# Design review of a nanobody against a Bacillaceae DUF1878 protein

Target, a DUF1878 domain-containing protein: METIEERVERLEFYNELTVKSIDLSAYPFYALIMENKLTEEEMQETEELCTRLAKKYEVMQEEGFVHYTALLIEFAGMLTPKLKPRQAIMALRDQDLFLPLMKKLYELSLTYE

Starting nanobody: EVQLVESGGGLVQAGGSLRLFCAASGFTNHPYFDSWLRQAPGKRREWVALINQSGYTFYADSVKDRFTISRDNAKNTVSLQMNSLKPEDTAIYFCARLEFIKTPRERYLQLYWGQGTQVTVSS

Backbone model:
């Protein structure tokens, strides 16, 4: 087996070739994760946050709420500081992740226009 | 030098009341929402209440009818009146302001936090 250092170097090279071979425009959230060097745990925390807020949004819609700004505040406040909130919203929306929630959050991010 | 400074935390017995204050300074004229969040030991930070510039308020279900958020525009302060406190309300309470910033080049959200104030409800 090669050394750990040699293995990391080879895997980094293969990863570079792989990334060059993929059209990341279809995966803007994954691109954002890689660009901002999120760990797997940070990605999981982001997905868990979105899952929680998506459930909360669904309940609020069922109960007839008309103001959803609390969702935006909670998203922005709980999101890893490695990601800018509006950038993350657009990336998730454009990758079709948590789409009803992300469409609403995007709309809210334009409030006071 | 924008700043949010919380005050009013402390120790209180269950069933008691406490009022938190958040003083805002250094902010410019952007639209914003103010809110309170809290974080209990070992738990995720959770949203508690919000108030917009027009005075519209909204509360988490767990604090509805017990907590009241209000704003004094003359003093640029936001307060949280907490009544009928329970041990599960024990947490660090944070004031936050979310600004909707628009420049000629971009639109973005800027979130500001206070340092937090400890509220302990005796068990």
């Amino acid at each position: 087996m090669e050394t750990i250092e040699e293995r990391v170097e080879r895997l980094e090279f293969y990863n570079e070739l792989t990334v060059k071979s993929i059209d990341l425009s279809a995966y803007p959230f994954y691109a954002l994760i890689m660009e901002n060097k999120l760990t797997e745990e940070e990605m999981q925390e982001t997905e868990e946050l979105c899952t929680r807020l998506a459930k909360k949004y669904e309940v609020m819609q069922e109960e007839g709420f008309v103001h959803y700004t609390a969702l935006l505040i909670e998203f922005a406040g709980m999101l890893t500081p490695k990601l800018k909130p509006r950038q993350a919203i657009m990336a998730l929306r454009d990758q079709d992740l948590f789409l009803p929630l992300m469409k609403k959050l995007y709309e809210l991010s334009l409030t006071y226009e | 030098e924008v700043q949010l400074v919380e005050s009013g935390g402390g120790l209180v017995q269950a069933g008691g009341s406490l009022r938190l204050f958040c003083a805002a300074s250094g902010f410019t004229n952007h639209p914003y929402f103010d809110s309170w969040l809290r974080q209990a030991p070992g738990k995720r930070r959770e949203w508690v209440a919000l108030i917009n510039q027009s005075g519209y308020t909204f509360y988490a279900d767990s604090v509805k009818d017990r907590f009241t958020i209000s704003r004094d525009n003359a003093k640029n302060t936001v307060s949280l009146q907490m009544n009928s406190l329970k041990p599960e309300d024990t947490a660090i309470y944070f004031c936050a302001r979310l600004e909707f910033i628009k420049t000629p080049r971009e639109r973005y959200l800027q979130l500001y936090w206070g340092q937090g104030t400890q509220v302990t409800v005796s068990s």

The site centred on a helical stretch of the target, where Thr69, Ala70, Leu72, Ile73, Ala76 and Gly77 formed a largely nonpolar face, with loop residues His67 and Tyr112 nearby. The binder met it with all three CDR loops and part of its framework. Numbering runs sequentially along each chain and follows no antibody scheme. Every structure and every verdict on binding was computed, not measured.

## 1. L111M

Binder Leu111, in CDR3, rested against target Ala76 and Gly77. L111M was a predicted gain for binding and became the running best. Methionine kept Ala76 and traded Gly77 for Ile73, while several contacts shifted elsewhere. Its flexible, unbranched chain may have fitted the helix more easily.

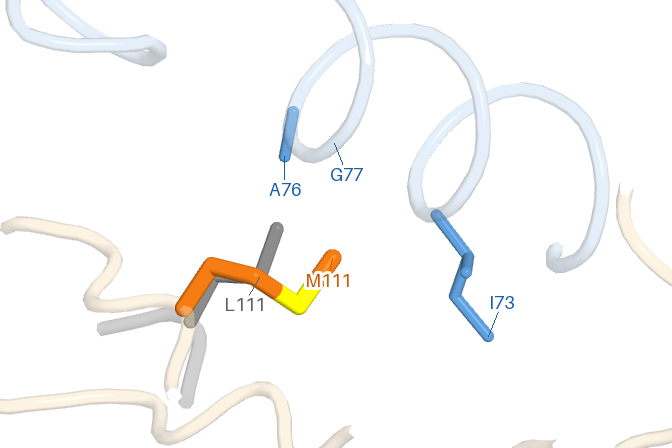
L111M beside target Ile73, Ala76 and Gly77, with the old side chain gray, the new one orange and target residues blue. Throughout, dashed lines are the polar contacts of just the one model drawn; the discussion ignores those that don't recur across predictions.

## 2. M111I

The next change put isoleucine in place of binder Met111, which touched target Ile73 and Ala76. Following M111I, the modelled complex showed impaired binding, so methionine stayed. Isoleucine returned to leucine's partners, Ala76 and Gly77, suggesting that branched side chains suited this spot less well.

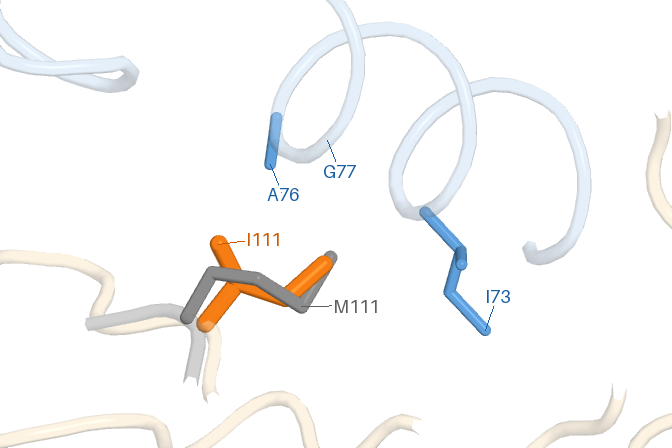
M111I with target Ile73, Ala76 and Gly77.

## 3. F100I

Binder Phe100, in CDR3, lay among target Leu72, Ser109, Thr111 and Tyr112. With F100I, predicted affinity worsened sharply, and the change was dropped. The variant could not be placed reliably on the target. Isoleucine is also hydrophobic, but its branching near the backbone may have been awkward where a flat ring had fitted.

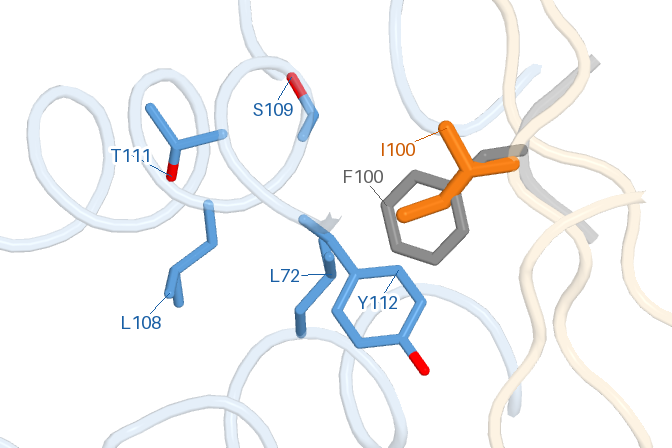
F100I with target Leu72, Ser109, Thr111 and Tyr112.

## 4. L109D

Binder Leu109, also in CDR3, contacted target Leu72 and Pro85. L109D yielded a far looser binder in the prediction and was set aside. No dependable binding arrangement emerged. Burying a carboxylate between nonpolar residues would probably cost it its water without supplying a partner.

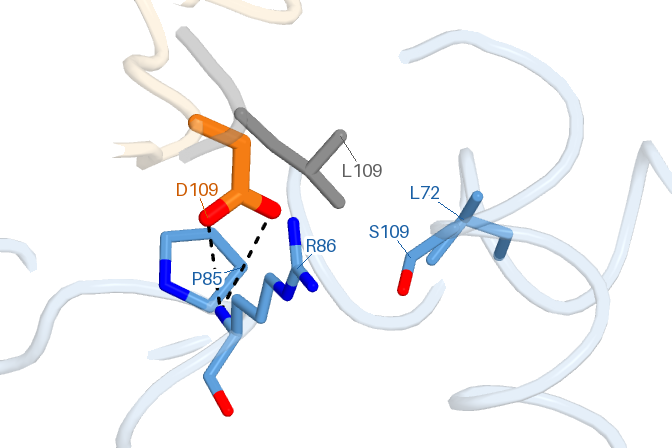
L109D with target Leu72, Pro85, Arg86 and Ser109.

## 5. F100S

This round removed the ring of binder Phe100 from target Leu72, Ser109, Thr111 and Tyr112. F100S seemed to hurt computed binding, and phenylalanine was retained. Serine reached only Tyr112, so lost nonpolar contact was the likely cost. The penalty was milder than isoleucine's, hinting that an ill-fitting shape mattered more than a gap.

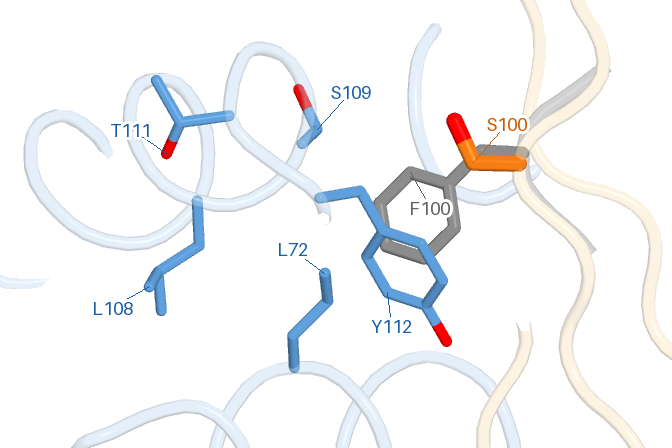
F100S with target Leu72, Ser109, Thr111 and Tyr112.

## 6. F58D

In the running best, binder Phe58 of CDR2 leaned on target His67. Introducing F58D raised predicted affinity, and the change was carried forward with L111M. Aspartate only grazed target Ala70, and the binder lost contact with target Met78 and Glu113, so the contacts did not explain the gain. A small, acidic side chain may have been more comfortable at this edge.

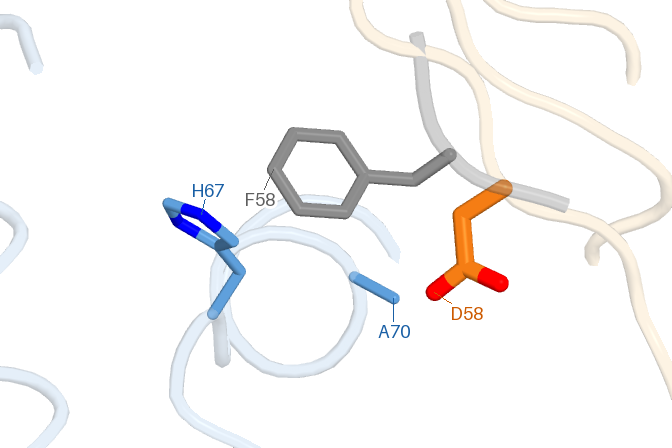
F58D with target His67 and Ala70.

## 7. L109A

Binder Leu109 now bridged target Leu72, Pro85 and Ser109. L109A was a large predicted loss for binding and was discarded. The model gave no trustworthy placement. Since alanine adds no charge, the result suggested that this position needed nonpolar bulk.

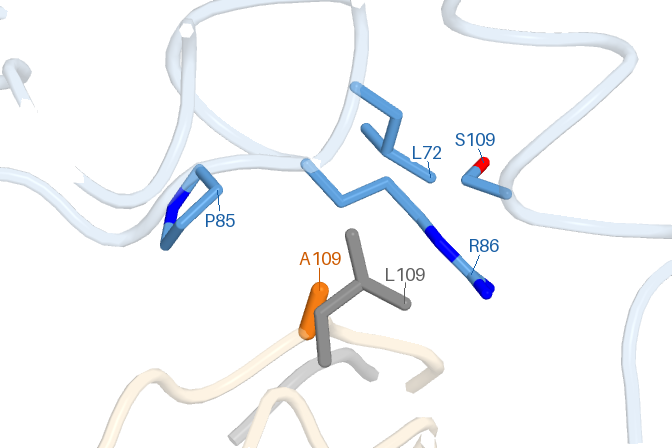
L109A with target Leu72, Pro85, Arg86 and Ser109.

## 8. F100W

Binder Phe100, still touching target Leu72, Ser109, Thr111 and Tyr112, was given a larger ring. Following F100W, the complex showed weaker predicted binding, and the running best stood. Tryptophan hydrogen-bonded to the backbone of target Leu108 and Thr111 but lost Ser109. The new bonds apparently did not make up for a poorer fit.

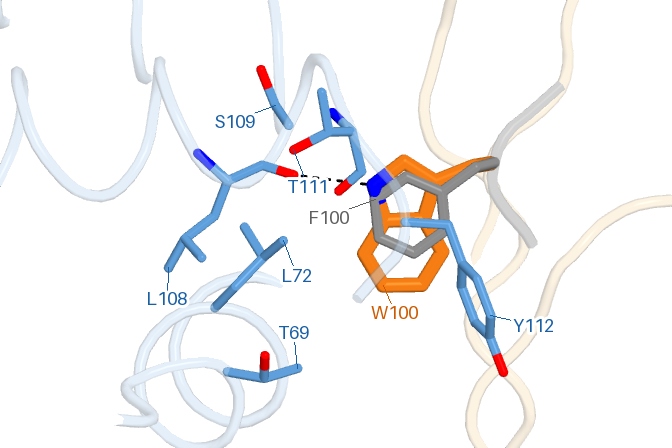
F100W with target Leu72, Leu108, Ser109, Thr111 and Tyr112.

## 9. Q53D

Binder Gln53, in CDR2, had no consistent target partner at this stage. With Q53D, computed affinity worsened, so glutamine stayed. Aspartate found no partner either, while binder Leu98 lost its contact with target Ile73. The effect may have been indirect, as nothing at position 53 itself accounted for it.

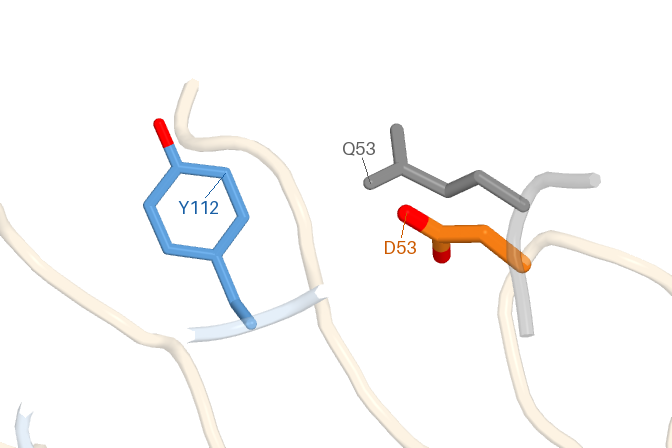
Q53D with target Tyr112.

## 10. L98F

Binder Leu98, in CDR3, sat against target Leu72, Ile73 and Ala76. L98F yielded what was predicted to be a much looser binder and was not kept. Its position on the target was uncertain. A rigid ring was plausibly too bulky for this central spot on the helix.

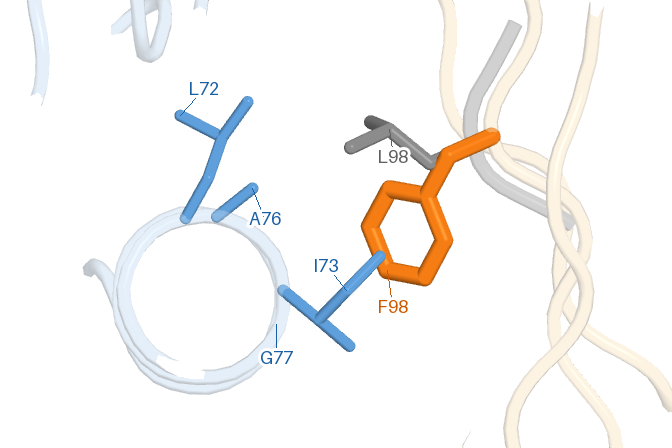
L98F laid onto the earlier design's pose, with target Leu72, Ile73, Ala76 and Gly77.

## 11. Y56N

Binder Tyr56, in CDR2, touched target His67. Y56N seemed binding-neutral in the model, and the running best kept tyrosine. Asparagine made no lasting contact, which suggested that the ring's contact with His67 contributed little.

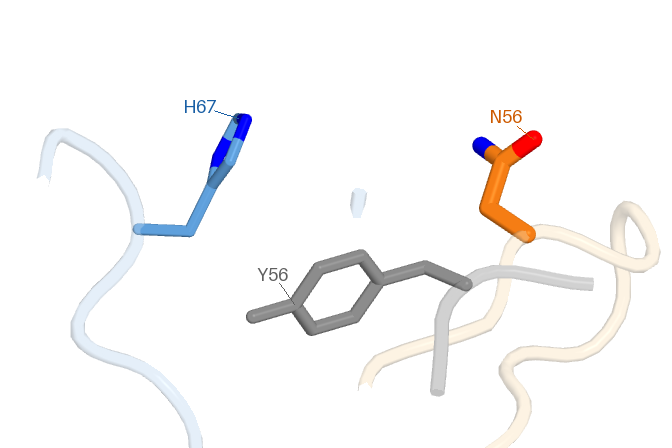
Y56N with target His67.

## 12. F33I

Binder Phe33, in CDR1, spanned target Thr69, Ile73 and Tyr112. Introducing F33I raised predicted affinity greatly, and it joined L111M and F58D in the running best. Isoleucine touched only Ile73, so added contact was not the explanation. The smaller side chain may have relieved crowding and let its neighbours settle against the target.

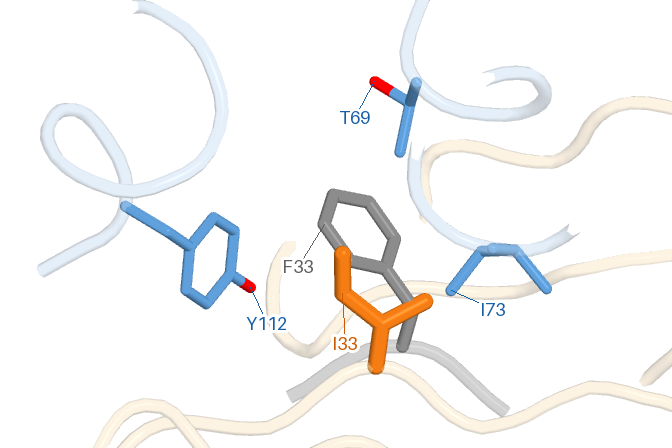
F33I with target Thr69, Ile73 and Tyr112.

## 13. D58R

Binder Asp58 made only glancing contact with target Ala70. D58R was a large loss for computed binding, and aspartate remained. Arginine reached target Phe65, while binder Arg45 lost its hydrogen bond to the backbone of target Gly77. Both bulky residues tried here ranked below aspartate, so size may have mattered, with positive charge perhaps adding to the penalty.

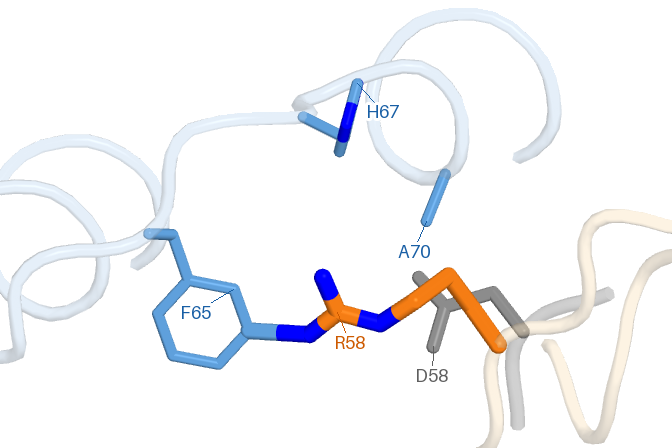
D58R with target Phe65, His67 and Ala70.

## 14. M111W

By now binder Met111 touched only target Ala76. Following M111W, the modelled complex showed severely impaired binding, and the change was dropped. Tryptophan covered target Ile73, Ala76 and Gly77 and hydrogen-bonded to the Ala76 backbone, but binder Leu109 came away from target Leu72 and Pro85. The large ring probably won its contacts at the expense of a more valuable anchor.

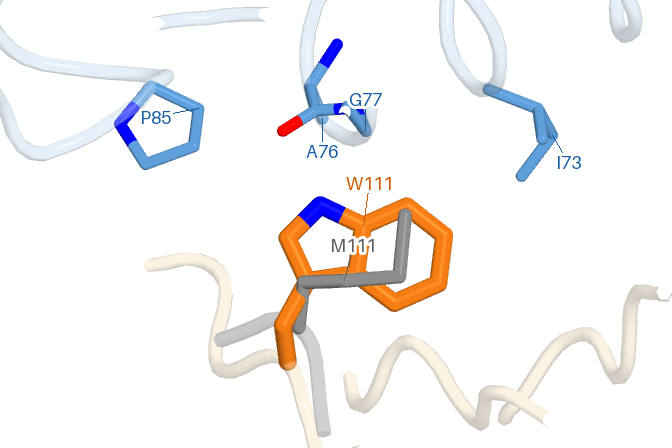
M111W with target Ile73, Ala76, Gly77 and Pro85.

## 15. Y32F

Binder Tyr32, in CDR1, just brushed target Tyr112. With Y32F, predicted affinity was roughly maintained, and the running best was unchanged. Phenylalanine had no persistent target contact, and the missing hydroxyl appeared to matter little.

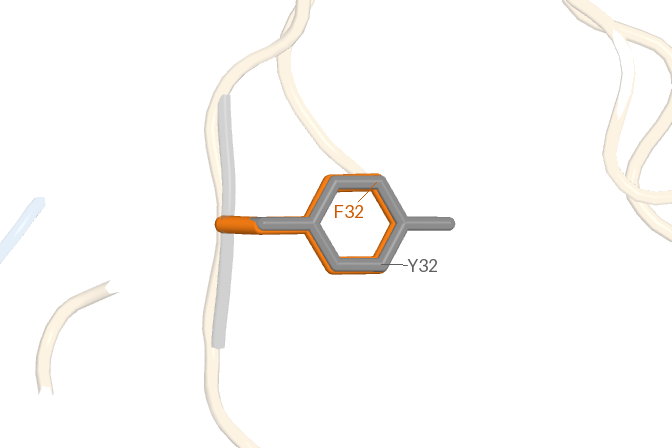
Y32F, with no target residue near enough to be drawn.

## 16. L109M

Binder Leu109 lay against target Leu72, Pro85 and Ser109. L109M yielded a binder predicted to be about equivalent to the running best, so leucine stayed. Methionine kept those partners and added target Arg86. Unlike alanine or aspartate, it presumably had the nonpolar reach to fill the space.

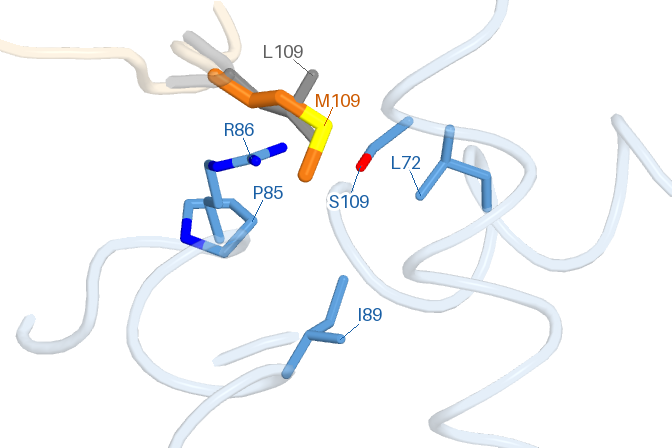
L109M with target Leu72, Pro85, Arg86 and Ser109.

## 17. E106D

Binder Glu106, in CDR3, did not consistently engage the target. E106D seemed neutral for predicted binding and was not adopted. Aspartate likewise stayed free, so shortening the side chain while keeping its charge probably left the interface undisturbed.

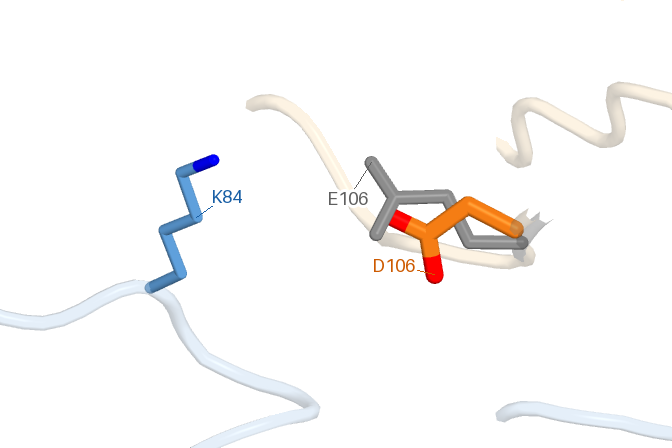
E106D with target Lys84.

## The best design and what the target favors

The overall best came from round 12. It carried F33I, F58D and L111M, had a confidently modelled interface and ranked far above the start in predicted binding.

Final sequence: EVQLVESGGGLVQAGGSLRLFCAASGFTNHPYIDSWLRQAPGKRREWVALINQSGYTDYADSVKDRFTISRDNAKNTVSLQMNSLKPEDTAIYFCARLEFIKTPRERYLQMYWGQGTQVTVSS

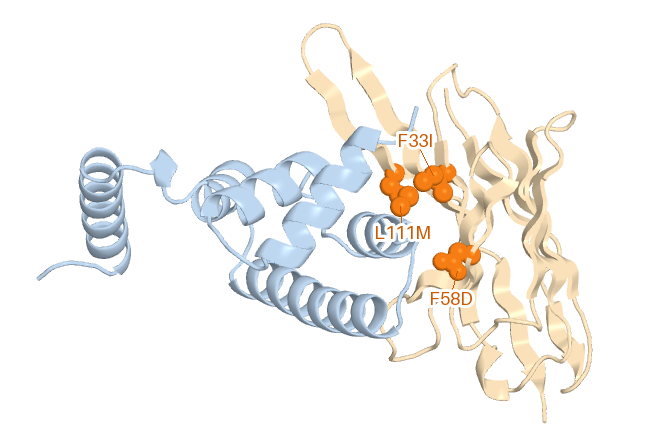
The final complex, with the target pale blue, the binder pale orange and side chains that differ from the start as orange spheres.

The predictions favored a closely fitted hydrophobic CDR3 around target Leu72 and Ile73. On the binder, that meant leucine at 98, phenylalanine at 100, leucine or methionine at 109, and flexible methionine at 111. Beside this core, they preferred compact isoleucine at 33 and small, acidic aspartate at 58. Binder framework residues Arg45, Trp47 and Trp113 also met the helix but were never varied.

Binder positions 32, 56 and 106 each tolerated the one change tried. Binder Gln53, whose backbone hydrogen-bonded to target Tyr112 in the final model, was preferred to aspartate. The predictions argued against extra ring bulk at 98, 100 or 111, branching at 111, removing the ring at 100, a tiny or acidic residue at 109, and arginine at 58. On this surface, they favored side chains sized to their space over those that simply touched more of the target.